# Reading mutations in a minibinder against glutaredoxin

The target is glutaredoxin.

Target sequence: MSYEELFPKLDAFVESNKVVLFMKGDPEAPKCGFSKKVVEALKNEGVESFAHMNILANDTLREGVKKYSDWPTYPQLYVDGEFVGGCDIVLQMAEDGELHELLLEKGVITA

Starting binder sequence: SKEEYEKEKREKIIKTAKRHMEYLERKFAKRGVSKEELQRRADELAEEKGDSKLYENFSESAVNGGNFLTYLKLYVLSKKLVEQQ

Structure prediction before any mutation:
Amino acid sequence: MSYEELFPKLDAFVESNKVVLFMKGDPEAPKCGFSKKVVEALKNEGVESFAHMNILANDTLREGVKKYSDWPTYPQLYVDGEFVGGCDIVLQMAEDGELHELLLEKGVITA
Amino acid sequence: SKEEYEKEKREKIIKTAKRHMEYLERKFAKRGVSKEELQRRADELAEEKGDSKLYENFSESAVNGGNFLTYLKLYVLSKKLVEQQ
């Protein structure tokens, strides 16, 4: 599958799900500590369910998502179709309350 | 068209990169690093690092949340994305 074929599918995926996590492994069995920490941060914010893709499933997906976001690392968090950041950015936003504010603003969680 | 799609995607990437830069500038300021000092350190690191594959491997192995070098690398990456417009 070429990136030209992949990118519209990724668009559809991130636009049809309010929260999307591209990660190593699955939310119930993360394969990387960074991915695990972002999963935990989302759950701590009250996001009990979210869409994901395990980028270890194939190399085209793993390399293609990096080109899609122009971001070189995993995990990668999308909210309301927009790239928020990777592990370091997301965890800092959670620590200072900015992740909570974003999720409220986008209607993912309620007060 | 393909050109319009790619332009719109680049604009979203740049918007995100600018947001990351602003966020990181606030975090460095809390650590006593001025925007001018941050820019100077970022330019020095950018001259040293030019291969996006190095950022890919390094970030996945870094201790999360608060590593000064990790945040500086994220700032450099974001700055390069903005400068490519």
């Amino acid at each position: 599958m070429s990136y030209e074929e992949l990118f519209p599918k990724l668009d559809a995926f991130v636009e049809s799900n309010k929260v999307v996590l591209f990660m190593k492994g699955d939310p119930e069995a993360p394969k990387c500590g960074f991915s695990k920490k972002v999963v935990e941060a989302l759950k701590n914010e009250g996001v009990e369910s979210f869409a994901h893709m395990n980028i270890l499933a194939n190399d085209t997906l793993r390399e293609g998502v990096k080109k899609y976001s122009d971001w070189p690392t995993y995990p990668q968090l999308y909210v309301d179709g927009e790239f928020v950041g990777g592990c370091d950015i997301v965890l800092q936003m959670a620590e200072d309350g900015e992740l909570h504010e974003l999720l409220l603003e986008k209607g993912v969680i309620t007060a | 068209s393909k050109e319009e799609y790619e332009k719109e995607k680049r604009e979203k990437i740049i918007k995100t990169a600018k947001r990351h830069m602003e966020y990181l500038e606030r975090k460095f300021a809390k650590r006593g690093v001025s925007k001018e000092e941050l820019q100077r350190r970022a330019d020095e690191l950018a001259e040293e690092k030019g291969d996006s594959k190095l950022y890919e491997n390094f970030s996945e192995s870094a201790v999360n949340g608060g590593n000064f070098l990790t945040y500086l690398k994220l700032y450099v990456l974001s700055k390069k994305l903005v400068e490519q417009q």

All structures and outcomes described here come from computation, and none has been measured in an experiment.

## 1. Lys27Gln

What happens when Lys27, on the binder's helix 1, becomes a neutral glutamine?

Result: Lys27Gln is predicted to stabilize the complex and becomes the running best. A salt bridge with target Asp96 gives way to a hydrogen bond with the same residue. Elsewhere, binder Lys9 gains a hydrogen bond to the backbone of target Tyr68. Binder His20 settles against target Phe83, while binder Thr16 loses its bond to that residue's backbone. The benefit may lie in how the whole helix sits.

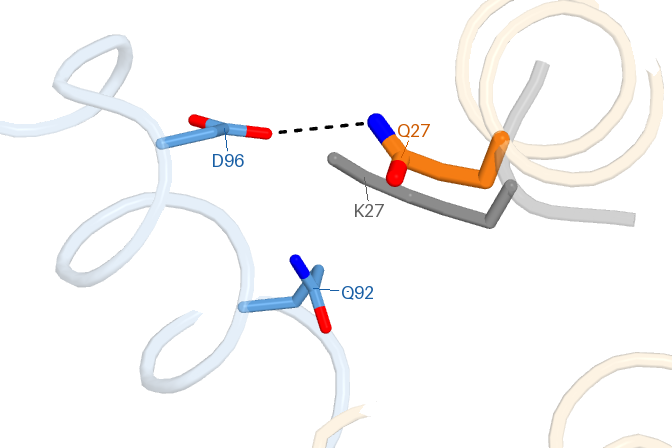
Lys27Gln, with the old side chain in gray, the new one in orange, and target Gln92 and Asp96 in blue. The close-ups each come from a single predicted structure, whose polar contacts are dashed; some don't hold up in repeat predictions, and the text doesn't count them.

## 2. Tyr55Val

How does the binder fare with valine in place of Tyr55 on helix 3?

Result: The mutant ranks about level with the running best and is not kept. Valine rests against target Pro72, as tyrosine does, so the ring appears dispensable. New contacts from binder Phe58 to target Trp71 and from binder Val63 to target Phe34 bring no net gain.

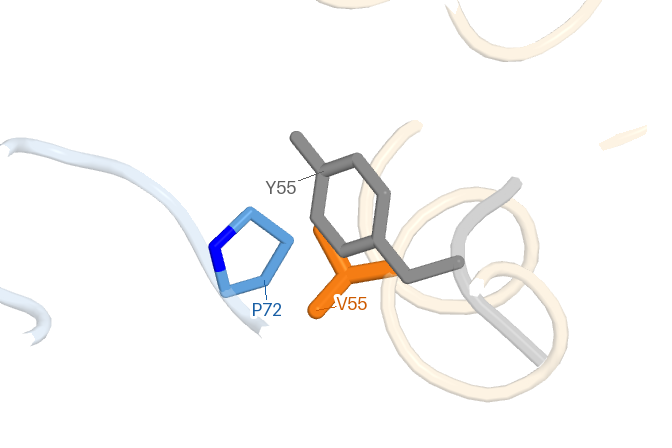
Tyr55Val beside target Pro72.

## 3. Lys12Arg

Does it matter whether lysine or arginine occupies position 12 of the binder's helix 1?

Result: Lys12Arg is computed to be roughly neutral, so lysine stays. Lysine only grazes target Glu15, whereas arginine forms a salt bridge with target Asp11. However, binder Lys9 loses its packing and hydrogen bond with target Tyr68, which may cancel the gain.

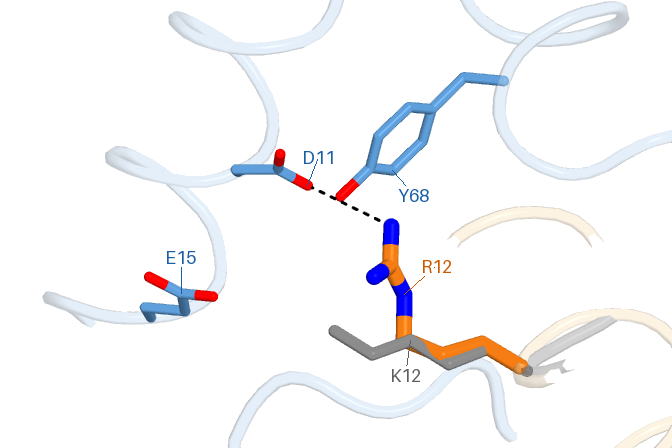
Lys12Arg with target Asp11, Glu15 and Tyr68.

## 4. Tyr23Phe

What follows from removing the hydroxyl of Tyr23 on the binder's helix 1?

Result: Tyr23Phe outperforms the running best in silico and is carried forward. Tyrosine hydrogen-bonds to target Asp96 and to the backbone of target Gln92 and Met93. Phenylalanine gives up those bonds but still lies against target Gln92, Met93 and Glu98, and trades packing with Asp96 for Ile89. Binder Lys30 also gains a salt bridge with target Asp96. A nonpolar ring probably suits the isoleucine and methionine, while leaving the aspartate free for a charged partner.

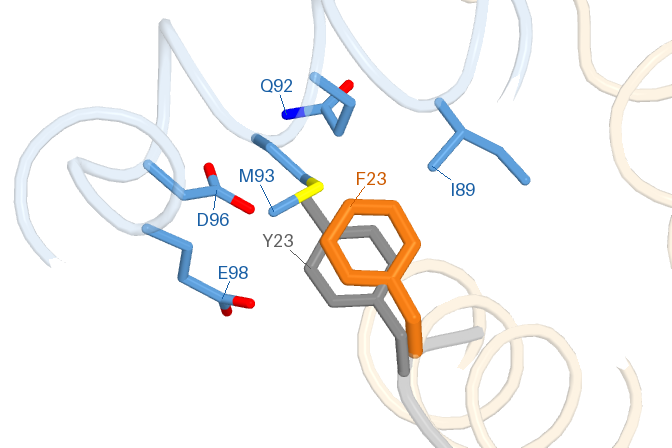
Tyr23Phe among target Ile89, Gln92, Met93, Asp96 and Glu98.

## 5. Tyr71Ile

What is the effect of exchanging Tyr71, on the binder's helix 4, for isoleucine?

Result: The mutant ranks lower, and tyrosine is retained. Tyrosine both leans on target Gln92 and hydrogen-bonds to it, while isoleucine makes no lasting contact with the target. It has no polar group to offer and is probably too short to reach.

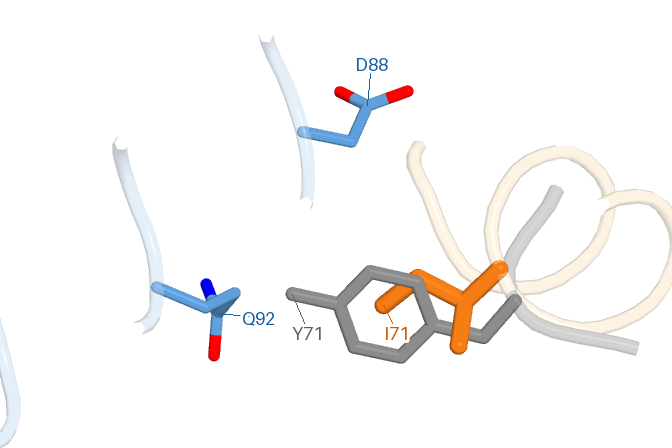
Tyr71Ile with target Asp88 and Gln92.

## 6. Gln27Tyr

How does tyrosine compare with glutamine at position 27 of the binder's helix 1?

Result: Gln27Tyr is predicted to destabilize the complex strongly and is dropped. In the running best, glutamine sits against target Gln92 and hydrogen-bonds to target Asp96. Tyrosine keeps only the Gln92 contact, and binder Leu77 loses touch with target Trp71. The rigid ring may be unable to aim its hydroxyl at the aspartate, and its bulk may disturb the wider fit.

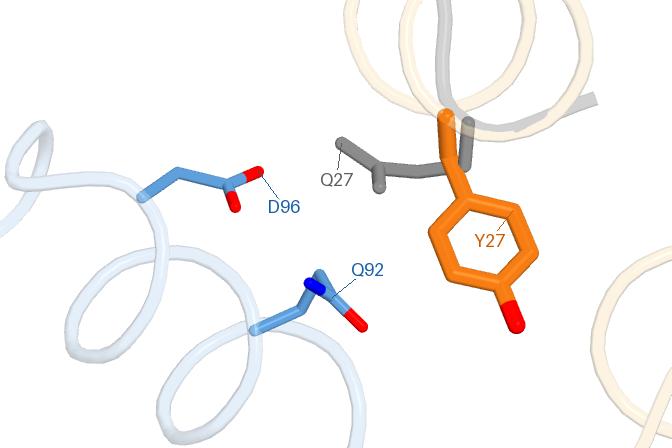
Gln27Tyr beside target Gln92 and Asp96.

## 7. Phe23Asp/Gln27Ser

What if the binder's helix 1 takes aspartate at position 23 and serine at 27?

Result: This pair comes out far behind in the prediction, and neither mutation is kept. Asp23 hydrogen-bonds through its backbone to target Gln92, but loses the ring's packing and puts a negative charge near target Glu98. Ser27 bonds to target Gln92 instead of Asp96.

Elsewhere, binder Tyr71 loses its bond to target Gln92 and binder Tyr5 leaves target Phe7, although some new packing forms on target Asp88 and Ile89. Charge repulsion and lost hydrophobic contact are plausible causes, but the two mutations' shares cannot be separated.

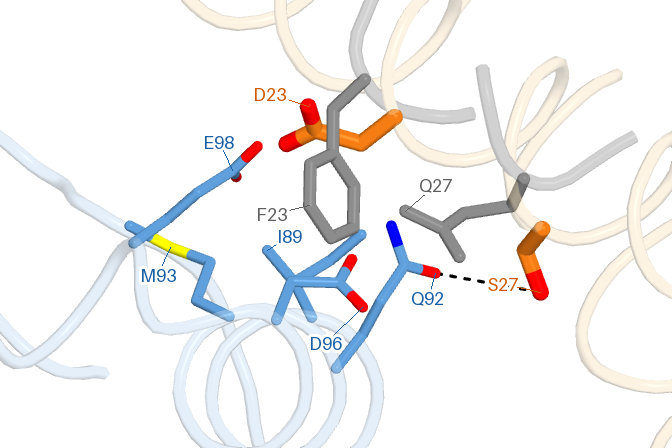
Phe23Asp/Gln27Ser with target Ile89, Gln92, Met93, Asp96 and Glu98.

## 8. Asn64Gln

What does lengthening the binder's loop residue Asn64 to glutamine do?

Result: The ranking hardly moves, and the running best stands. Neither amide holds a steady contact with the target here, so the extra methylene probably has little to act on. Binder Lys9 stops packing against target Tyr68, at no evident cost.

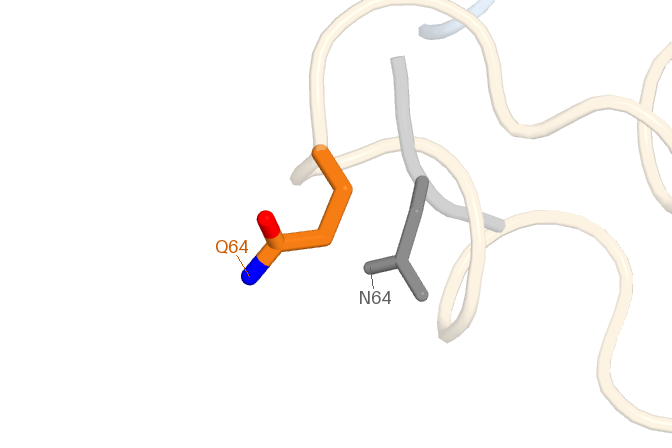
Asn64Gln, with the old binder laid onto the new pose and no target residue near enough to draw.

## 9. Tyr5Phe/Asn64Trp

How does the binder respond to phenylalanine at helix 1 position 5 together with tryptophan at loop position 64?

Result: The mutant performs about the same in silico and is set aside. Phe5 keeps tyrosine's packing with target Phe7 and Asp11 and adds Pro8, but loses the hydrogen bond to Asp11. Trp64 merely brushes target Phe34 and Asp88. Binder Lys12 also pairs with target Glu15, and binder Thr70 meets target Asp88, so added contacts need not improve a design.

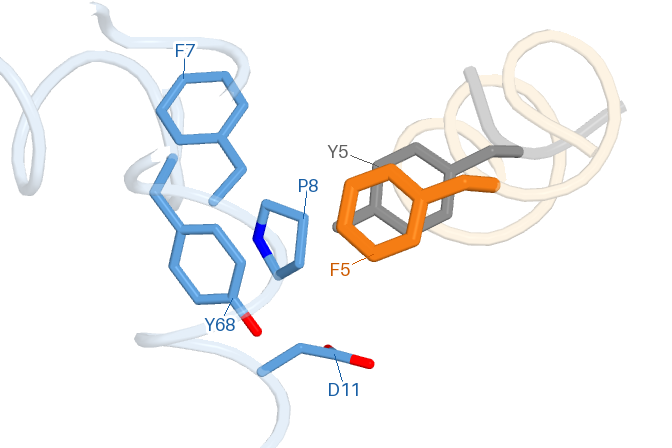
Tyr5Phe with target Phe7, Pro8, Asp11 and Tyr68.

## 10. Gly65Pro

What happens when flexible Gly65, at the start of the binder's helix 4, becomes proline?

Result: Gly65Pro makes no appreciable difference to the prediction, and glycine remains. Glycine has no stable target contact, and proline only skims target Leu91. Proline often fits the first turn of a helix, which may explain the tolerance.

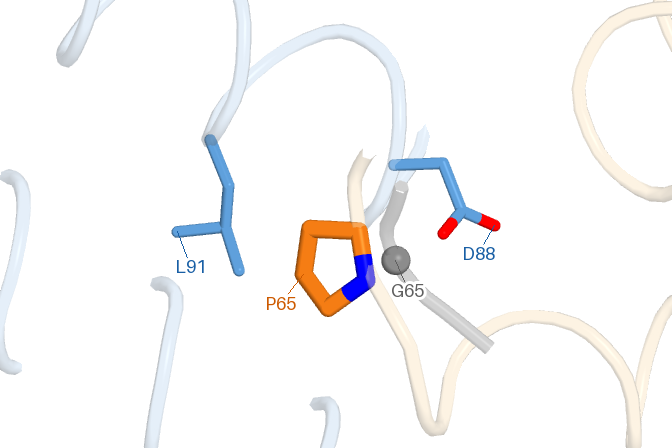
Gly65Pro near target Asp88 and Leu91.

## 11. Lys12Tyr/Ala62Phe

How do aromatic rings fare at binder position 12 on helix 1 and position 62 in the loop?

Result: Lys12Tyr/Ala62Phe is computed to be highly unfavorable and is discarded. Where lysine barely reaches target Glu15, Tyr12 lies against target Glu82 and hydrogen-bonds to the backbone of target Phe83. Phe62 loses alanine's faint touch on target Phe34 and finds no steady partner. These contacts do not explain so large a drop, and neither mutation can be singled out.

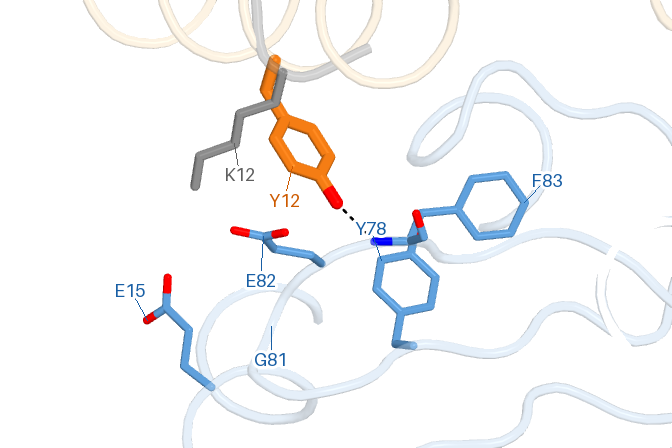
Lys12Tyr with target Glu15, Tyr78, Gly81, Glu82 and Phe83.

## 12. Val63Leu/Thr70Tyr

What comes of enlarging the binder's loop residue Val63 to leucine and its helix 4 residue Thr70 to tyrosine?

Result: The mutant underperforms in silico, leaving the running best unchanged. Both original residues scarcely touch target Asp88. Leu63 now packs against target Phe34 and Tyr70 against target Asp88, so the contacts alone give no reason for the decline.

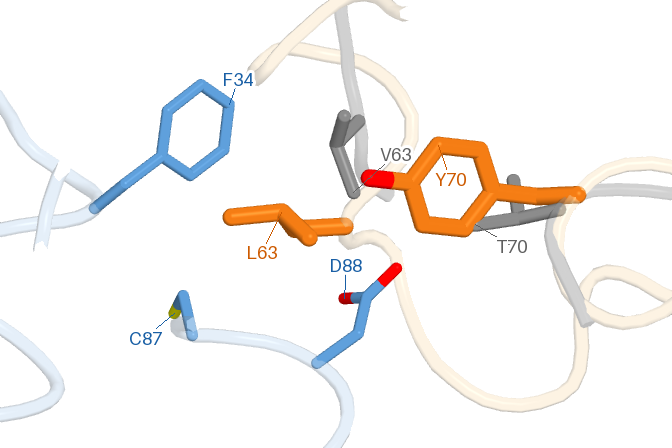
Val63Leu/Thr70Tyr with target Phe34, Cys87 and Asp88, the old binder overlaid on the new pose.

## 13. Ser61Leu

What changes when the binder's polar loop residue Ser61 becomes leucine?

Result: Ser61Leu comes out about even and is not adopted. Serine makes only glancing contact with target Phe34, and leucine makes none that persists. This position seems to contribute little to the interface.

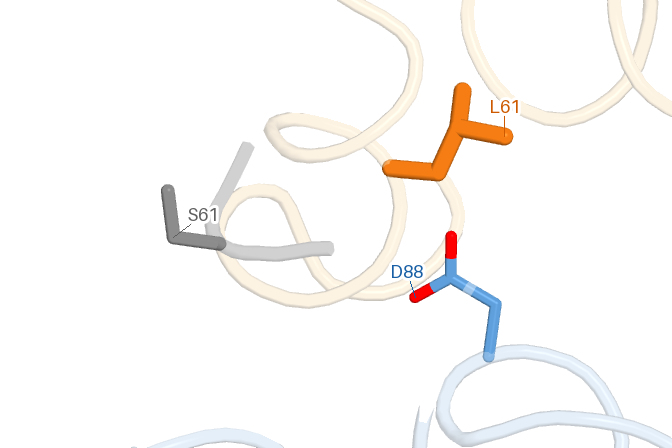
Ser61Leu with target Asp88, the old binder overlaid on the new pose.

## 14. Lys9Arg/Leu77Arg

What is the outcome when arginine replaces both binder Lys9 on helix 1 and binder Leu77 on helix 4?

Result: The pair comes out ahead in the prediction and becomes the running best. Lys9 has a salt bridge with target Asp11 and rests on target Tyr68. Arg9 instead lies against target Phe7 and hydrogen-bonds to the backbone of target Lys67 and Tyr68. Arg77 exchanges leucine's packing on target Trp71 and Pro72 for a salt bridge with target Asp70 and a hydrogen bond to its backbone. Binder Leu81 loses contact with that aspartate.

Arginine can donate several hydrogen bonds, which plausibly suits the backbone carbonyls and acidic side chain where this target helix ends. Either mutation, or both, could supply the benefit.

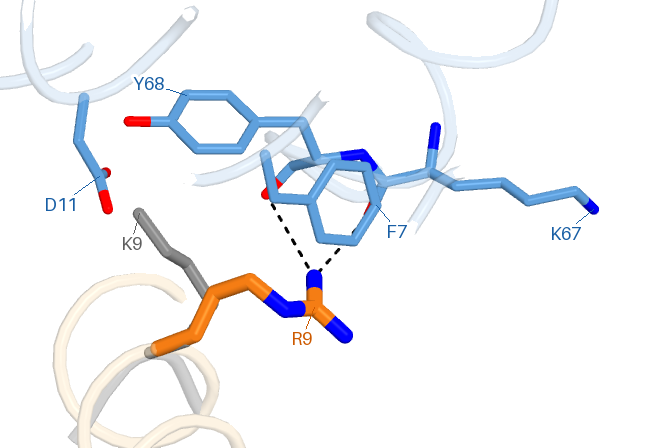
Lys9Arg with target Phe7, Asp11, Lys67 and Tyr68.

## 15. Tyr71Ile

With both new arginines in place, how does Tyr71Ile on the binder's helix 4 fare?

Result: It is again computed to be unfavorable, so Tyr71 stays. Isoleucine loses both the packing and the hydrogen bond with target Gln92. Binder Gln27 picks up a bond to that glutamine and binder Leu24 meets target Ile89, apparently without making up the loss.

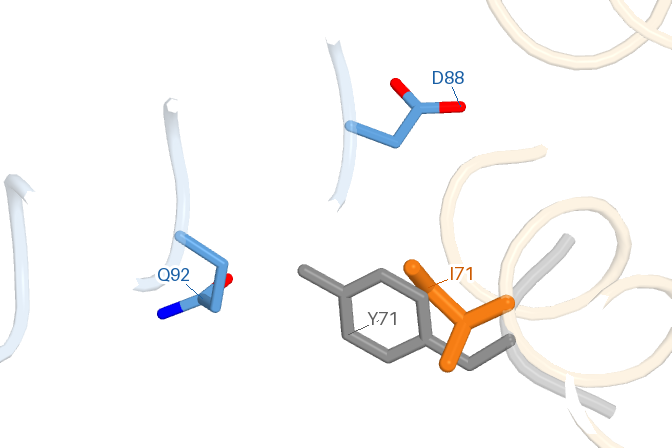
Tyr71Ile beside target Asp88 and Gln92.

## 16. Arg9Tyr/Arg26Ala

What happens on the binder's helix 1 when Arg9 becomes tyrosine and Arg26 becomes alanine?

Result: The mutant ranks far lower and is not carried forward. Tyr9 preserves arginine's contacts and adds packing on target Tyr68, while Ala26 loses the salt bridge with target Glu98. The pose also shifts. Binder Tyr5, Arg10 and Phe23 lose contacts with target Phe7, Asp70 and Met93, respectively, as binder Arg19 engages target Val84 and binder Glu60 pairs with target Lys24. Losing the Glu98 anchor may let the helix slip, though the new ring could also be responsible.

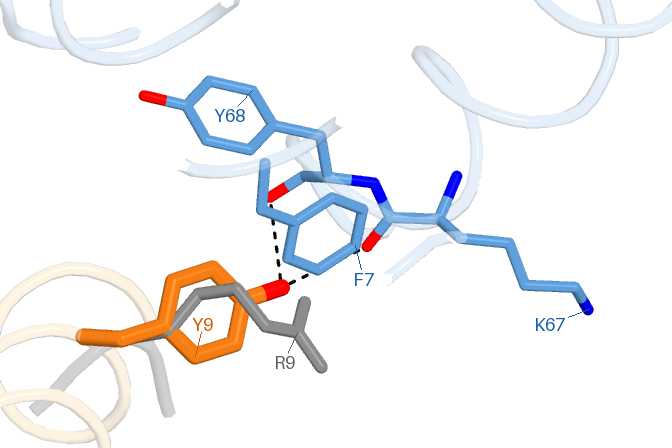
Arg9Tyr with target Phe7, Lys67 and Tyr68.

## The overall best design

The best design is mutant 14, which carries Lys9Arg/Tyr23Phe/Lys27Gln/Leu77Arg relative to the start. It ranks far higher than the starting binder, and its interface is predicted with confidence.

Final sequence: SKEEYEKERREKIIKTAKRHMEFLERQFAKRGVSKEELQRRADELAEEKGDSKLYENFSESAVNGGNFLTYLKLYVRSKKLVEQQ

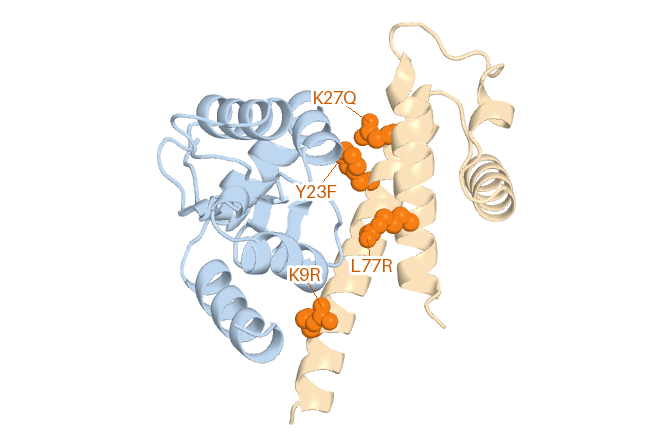
The whole final complex, with the target in pale blue, the binder in pale orange and the side chains that differ from the start as orange spheres.

## What this target wants from a binder

The predictions favor an interface carried by the binder's helices 1 and 4. On helix 1, they prefer a nonpolar ring at position 23, against target Ile89 and Met93, and a glutamine at 27 that hydrogen-bonds to target Asp96. Binder Tyr5, Ile13, Thr16 and His20 supply further modelled packing. On helix 4, tyrosine is favored at 71 for its hold on target Gln92, and binder Leu74 lies against target Trp71.

The site is rich in acidic residues, and the best model meets them with positive charges. Binder Lys2, Arg10, Lys15, Arg26 and Lys30 pair with target Glu4, Asp70, Glu82, Glu98 and Asp96, respectively. Arginines at binder positions 9 and 77 are favored as a pair, engaging the target around Lys67, Tyr68 and Asp70.

The predictions argue against tyrosine at binder position 27 and isoleucine at 71. They also disfavor the combinations that put an acid at 23, remove Arg26, or add bulk at 12 and 62 or at 63 and 70, although no single mutation is isolated there. No mutant with a change in binder positions 55 to 65 comes out ahead, even when it adds contacts.